A leucine on a helix of the target lay at the heart of this site, with a nanobody's loops modelled around it and an aspartate one turn away. The target was a DUF6455 domain-containing protein from Seohaeicola.

Target sequence: MGLFRKIAESNDLVTGMTSRLGIDMAERMMRNPERETSLVRSMAMACMGCNGHLSCALLQADSDHLDAAPDFCRNRETLAALQAA

Starting nanobody: DVQLVESGGGLVQPGGSLRLSCAASGREASPYFFGWFRQAPGKAREFVVAILGSGRTVDAVSLEGRFTISRDNAKNTVYLQINSLRPEDTAVYYCASATRVDSRTGNIESLFDYWGQGTLVTVSS

Co-folded model of the target and the binder:
Amino acid sequence: MGLFRKIAESNDLVTGMTSRLGIDMAERMMRNPERETSLVRSMAMACMGCNGHLSCALLQADSDHLDAAPDFCRNRETLAALQAA
Amino acid sequence: DVQLVESGGGLVQPGGSLRLSCAASGREASPYFFGWFRQAPGKAREFVVAILGSGRTVDAVSLEGRFTISRDNAKNTVYLQINSLRPEDTAVYYCASATRVDSRTGNIESLFDYWGQGTLVTVSS
Repeated sequence: MGLFRKIAESNDLVTGMTSRLGIDMAERMMRNPERETSLVRSMAMACMGCNGHLSCALLQADSDHLDAAPDFCRNRETLAALQAA
Repeated sequence: DVQLVESGGGLVQPGGSLRLSCAASGREASPYFFGWFRQAPGKAREFVVAILGSGRTVDAVSLEGRFTISRDNAKNTVYLQINSLRPEDTAVYYCASATRVDSRTGNIESLFDYWGQGTLVTVSS
């Protein structure tokens, strides 16, 4: 029993990270739901392959705001691009 | 430096409960957060649960809420309540602490600066 829980955990971590980075995913979803849904799914897939879930969860629990995704995040470049937009 | 001493380990039957204690002592720069790890015979040490200065907690999802961390700041002590004990919970349990959360590594163990010597929990019928 790992896959379903890992998918749910990955979705939660992506959501928590975009919020802390100041990315308004709800507003982006309203403007282009098909594109943004695909983007979120892609980020969750990358997060499923990450070994840093616990470290990420701890970092998110420690702060409600982050300037950048952590160095180990597999979505680091994608998230940085979203912050710049 | 901070010195961590665990206590409360012992032999328990499956289905039982135990409360472990971790007393912190030493210099005044209070650890920001505490965590519990465990190492079963022949296995790598694994993360169990952590508590931050805010009171927020992070636990290993695979443990399904059977492990509850709490802290008593007046006593500078952290507790681990273990419920519904199973044979696979047999391990040496370590208390660990750190003064800050670091984003440089994904390795959860590397975030902790100070470690106790451990207390043995044995679950056997």

Every structure and outcome here came from a prediction model, not an experiment. Each trial made substitutions in the template, the best nanobody so far. Numbering ran sequentially along each chain, with no antibody scheme.

## Trial 1: Positions 53, 101 and 108

Glycine 53 to serine, valine 101 to isoleucine and isoleucine 108 to valine left predicted binding essentially unchanged. In CDR3, the larger Ile101 reached target Leu58, but binder Tyr32 lost its hydrogen bond and packing with target Asp62, perhaps cancelling the gain. The template stayed.

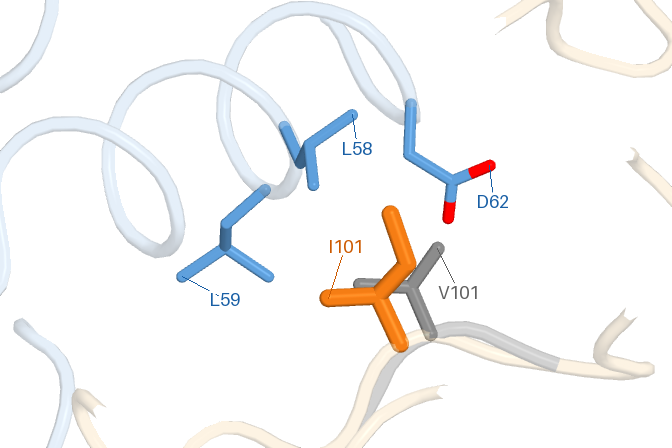
Valine 101 (gray) to isoleucine (orange), with target Leu58, Leu59 and Asp62 in blue. Each close-up shows one of several predicted models, with close polar atoms joined by dashes; only those that persist from model to model count as bonds in the text.

## Trial 2: Position 105

Threonine 105 to arginine had a neutral predicted effect and was dropped. Either CDR3 side chain only grazed target Ser55 and Phe72.

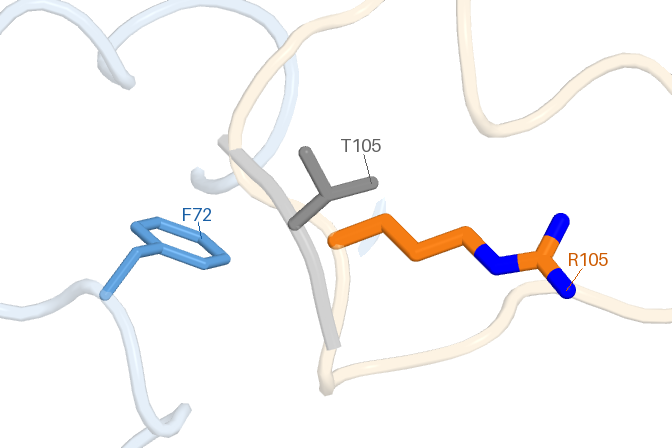
Threonine 105 to arginine, near target Phe72.

## Trial 3: Positions 52, 104 and 105

Leucine 52 to tyrosine, arginine 104 to leucine and threonine 105 to serine were predicted to destabilize the complex greatly. The discarded variant had no reliable placement. Leu52 in CDR2 had rested against target Leu58, Ala61 and Asp62, whereas the other two were peripheral, making the bulkier, more polar tyrosine the likeliest suspect.

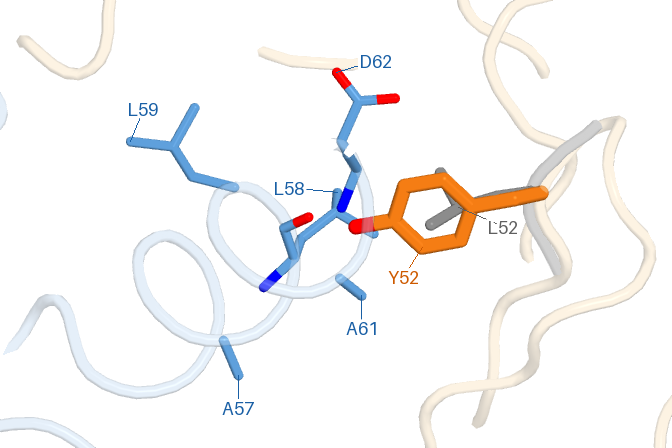
Leucine 52 to tyrosine, overlaid on the template's pose beside target Leu58, Ala61 and Asp62.

## Trial 4: Position 54

With serine 54 to asparagine, predicted binding improved. This CDR2 serine had made no lasting contact, but the longer asparagine hydrogen-bonded to the backbone of target Ala61. Its amide probably supplied the reach that serine lacked. Asn54 joined the template.

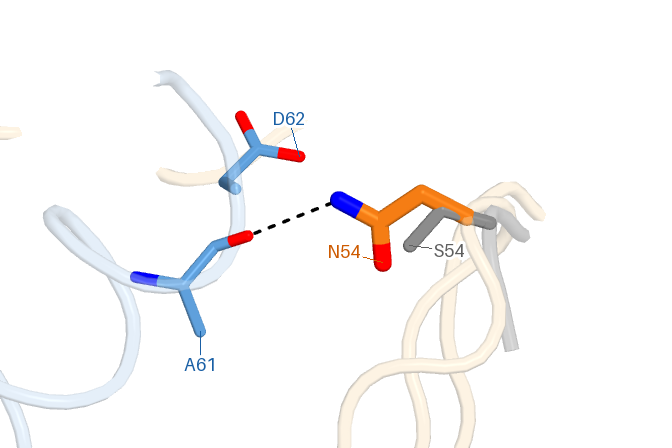
Serine 54 to asparagine, beside target Ala61 and Asp62.

## Trial 5: Positions 33, 101 and 108

Phenylalanine 33 to proline, valine 101 to isoleucine and isoleucine 108 to valine were expected to enhance affinity, and all were kept. Ile101 and framework Phe47 gained nonpolar contact with target Leu58. Val108 let go of that leucine and made a backbone hydrogen bond to target Ser55, while binder Ser103 lost target Leu59.

Neither residue at CDR1 position 33 touched the target consistently. The two CDR3 substitutions had also appeared in the neutral first trial, so context apparently mattered.

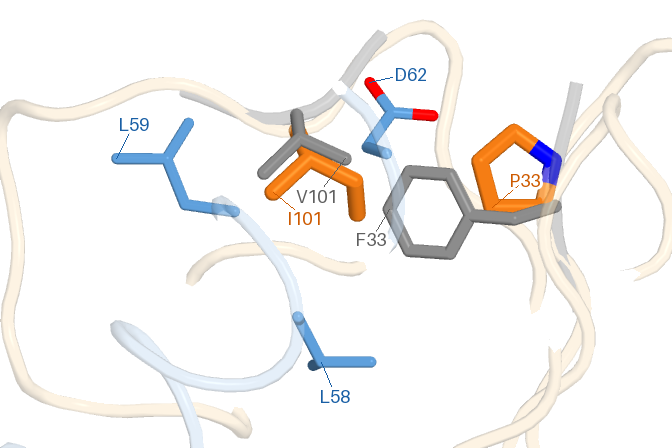
Valine 101 to isoleucine and phenylalanine 33 to proline, with target Leu58, Leu59 and Asp62.

## Trial 6: Positions 52, 103 and 106

After leucine 52 to phenylalanine, serine 103 to glycine and glycine 106 to asparagine, predicted binding was about the same, and the template stood. Phe52 kept leucine's partners. In CDR3, Asn106 added packing against target Phe72, while Gly103 gave up packing with target Pro70 and a backbone hydrogen bond to Asp71. Gains and losses may have balanced.

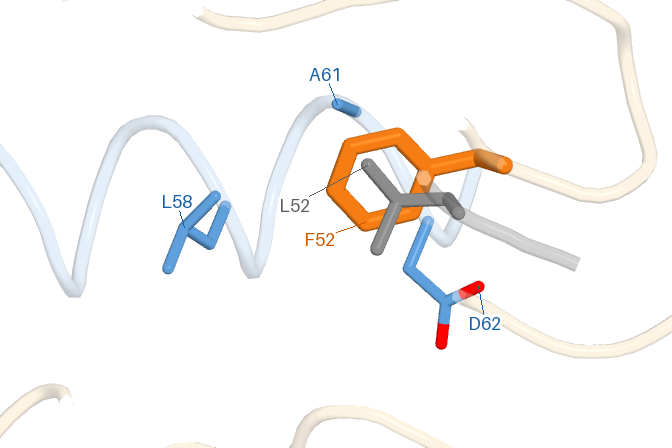
Leucine 52 to phenylalanine, with target Leu58, Ala61 and Asp62.

## Trial 7: Position 52

Alone, leucine 52 to phenylalanine had a negative predicted effect and was set aside. The ring met the same target residues as leucine, so its bulk apparently bought little. Binder Ile101 gained a backbone hydrogen bond to target Asp62 while binder Val108 lost its own to target Ser55, a trade that did not clearly explain the decline.

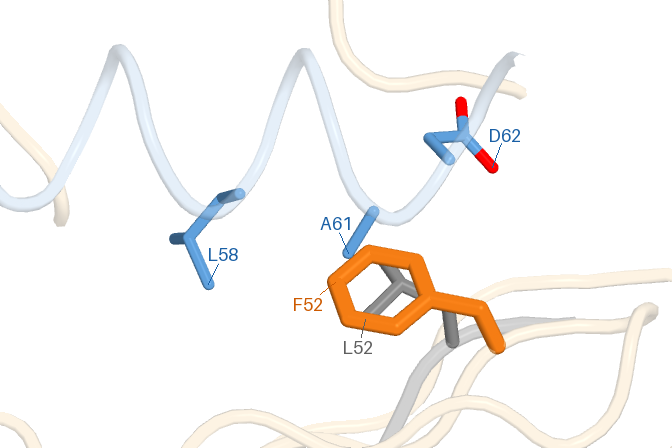
Leucine 52 to phenylalanine, beside target Leu58, Ala61 and Asp62.

## Trial 8: Positions 29, 52, 102 and 106

Alanine 29 to valine, leucine 52 to phenylalanine, aspartate 102 to serine and glycine 106 to asparagine were together predicted to stabilize the complex. All entered the template.

The previous trial's hydrogen bond trade recurred, now with extra packing: binder Asn106, Ser103 and Val108 settled against target Phe72, Leu59 and Ser55, respectively. Val29 made no stable contact, and Ser102 only brushed target Leu59. Broader CDR3 packing may have helped, as might shedding a negative charge near a site bearing aspartates, but no single substitution could be credited.

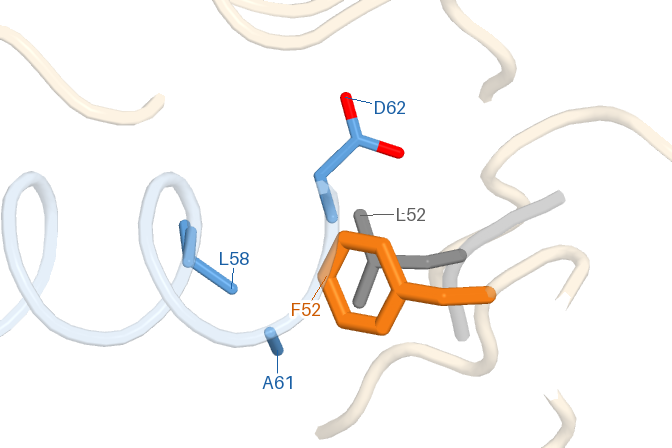
Leucine 52 to phenylalanine, shown with target Leu58, Ala61 and Asp62.

## Trial 9: Positions 33, 106 and 110

Proline 33 to valine, asparagine 106 to aspartate and serine 110 to glycine reduced predicted binding and were not kept. Contacts at those positions held, though binder Val108 slipped off target Leu58. That loss, the added negative charge or looser loops could have been responsible.

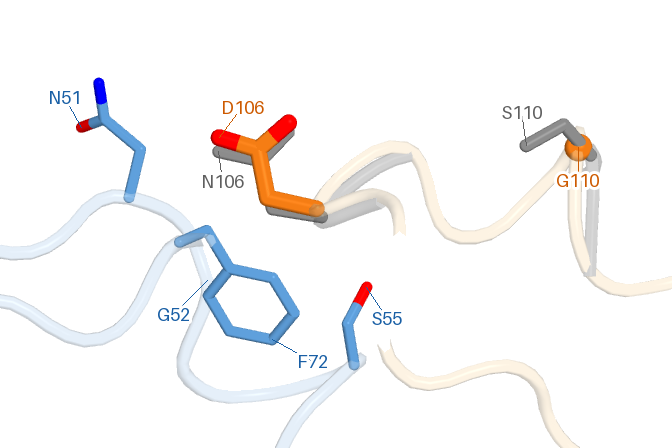
Asparagine 106 to aspartate and serine 110 to glycine, with target Ser55 and Phe72.

## Trial 10: Positions 58, 103, 106 and 111

A variant with valine 58 to serine, serine 103 to asparagine, asparagine 106 to tryptophan and leucine 111 to tyrosine was expected to be a much weaker binder, and was dropped. Small, polar Ser58 in CDR2 largely lost valine's hydrophobic contact with target Ala57 and Leu58. Backbone hydrogen bonds from binder positions 106 and 101 to target Ser55 and Asp62 also vanished. Trp106 reached target Gly52 and Tyr111 hydrogen-bonded to target Ser55, but these gains apparently fell short.

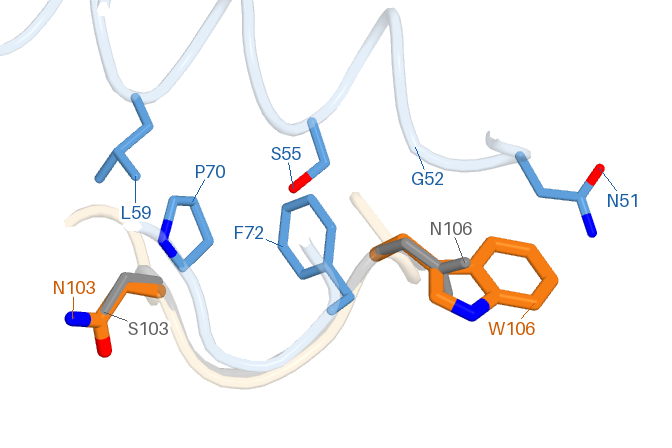
Serine 103 to asparagine and asparagine 106 to tryptophan, with target Gly52, Ser55, Pro70 and Phe72.

## Trial 11: Positions 52, 54 and 101

For phenylalanine 52 to tyrosine, asparagine 54 to leucine and isoleucine 101 to glutamate, the predicted effect was strongly negative. The template remained. With no dependable pose, the causes could only be inferred: leucine lacked the amide for bonding to target Ala61, and glutamate would have pressed a charge against target Leu58 and Leu59.

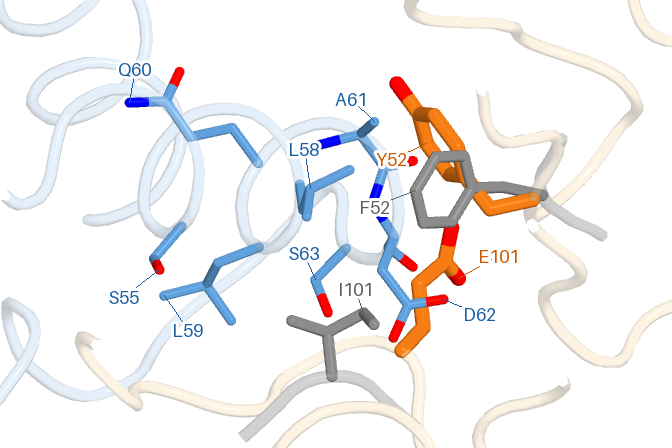
Phenylalanine 52 to tyrosine and isoleucine 101 to glutamate, overlaid on the template's pose near target Leu58, Leu59 and Asp62.

## Trial 12: Positions 52, 54, 58 and 108

Phenylalanine 52 to isoleucine, asparagine 54 to tyrosine, valine 58 to isoleucine and valine 108 to arginine were expected to reduce affinity sharply. The variant's position was uncertain, and it was discarded. Val108 had nestled against target Leu54, Ser55 and Leu58, probably a poor home for a long, charged arginine. Losing binder Asn54 may have added to the cost.

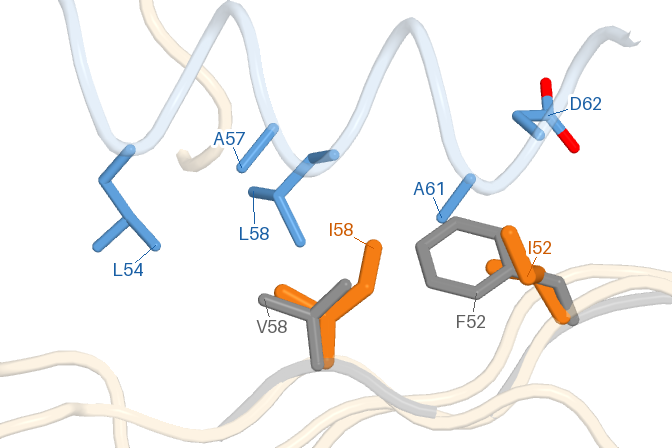
Phenylalanine 52 to isoleucine and valine 58 to isoleucine, overlaid on the template's pose near target Ala57, Leu58 and Ala61.

## Trial 13: Positions 56, 58, 101 and 105

With arginine 56 to leucine, valine 58 to phenylalanine, isoleucine 101 to valine and threonine 105 to isoleucine, predicted binding was greatly reduced. No convincing complex emerged, and none was kept. Although close to the like-charged target Arg20, Arg56 in CDR2 had formed a salt bridge with target Asp64 and hydrogen-bonded to the Ala61 backbone. A leucine side chain could do neither, and Phe58 may have crowded the target helix.

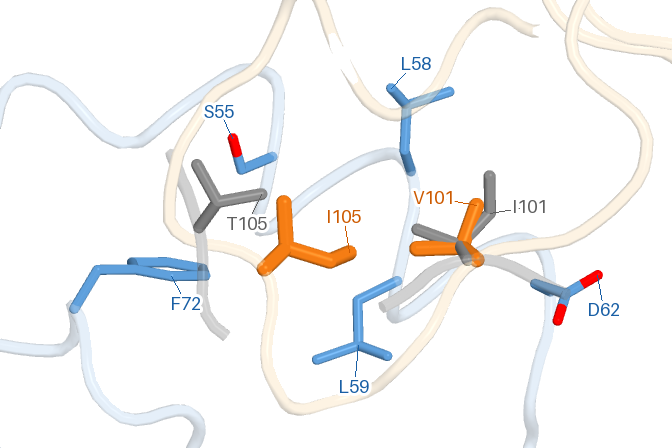
Isoleucine 101 to valine and threonine 105 to isoleucine, with target Leu58, Leu59, Asp62 and Phe72.

## Trial 14: Positions 31, 53 and 103

Proline 31 to arginine, glycine 53 to serine and serine 103 to glycine made little predicted difference, so the template stayed. Gly103 lost packing with target Leu59 and Pro70 but kept the backbone hydrogen bond to Asp71, which needed no side chain. The other two positions had no regular target partners.

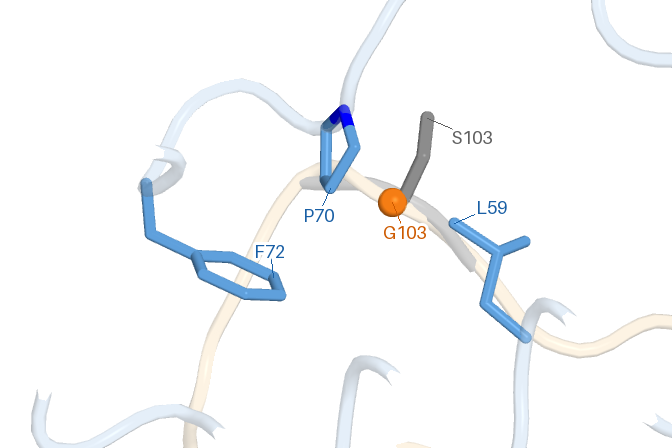
Serine 103 to glycine, with target Leu59, Pro70 and Phe72.

## Trial 15: Positions 99, 103 and 110

Threonine 99 to proline, serine 103 to glycine and serine 110 to glutamine left predicted binding roughly unchanged and were not adopted. Gly103 again held its backbone bond to target Asp71, while the other two CDR3 positions made no sustained contact.

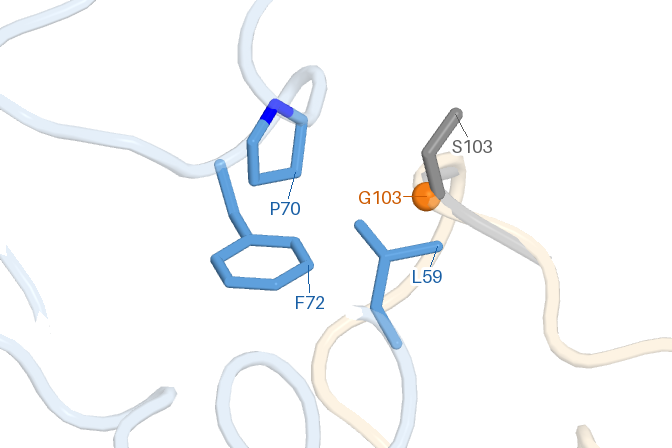
Serine 103 to glycine, beside target Leu59, Pro70 and Phe72.

## Trial 16: Position 31

Proline 31 to arginine was predicted neither to stabilize nor to destabilize the complex, and was left out. Neither CDR1 residue steadily engaged the target.

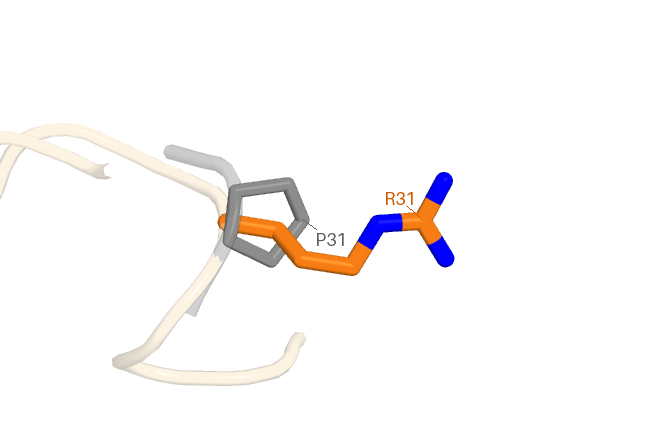
Proline 31 to arginine, with no target residue near enough to draw.

## The design and its lessons

The best design came from trial 8 and included the substitutions from trials 4 and 5. Its interface was confidently modelled, and it was expected to be a far stronger binder than the starting nanobody.

Final sequence: DVQLVESGGGLVQPGGSLRLSCAASGREVSPYPFGWFRQAPGKAREFVVAIFGNGRTVDAVSLEGRFTISRDNAKNTVYLQINSLRPEDTAVYYCASATRISSRTNNVESLFDYWGQGTLVTVSS

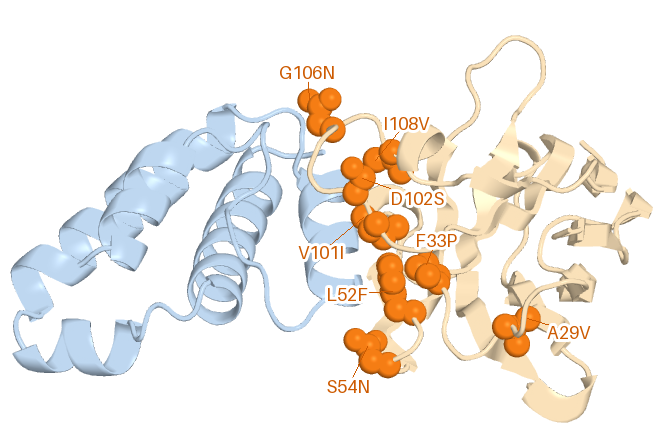
The final complex, with the target pale blue, the binder pale orange and side chains differing from the start as orange spheres.

The predictions favored hydrophobic cover over target Leu54, Leu58 and Leu59, supplied by binder Phe47, Phe52, Val58, Ile101 and Val108. At binder position 52, leucine beat phenylalanine in the direct comparison, and the ring advanced only alongside other substitutions.

Around that patch, they favored polar anchors: binder Asn54 for the backbone of target Ala61, the only gain isolated to one substitution, and binder Arg56 for target Asp64. In CDR3, Asn106 met target Ser55 and Phe72, while position 103 accepted serine or glycine for its backbone bond to target Asp71.

They disfavored combinations that put charge at binder positions 101 or 108, introduced tyrosine at 52, or replaced binder Asn54, Arg56 or Val58, although each warning came from several substitutions made together.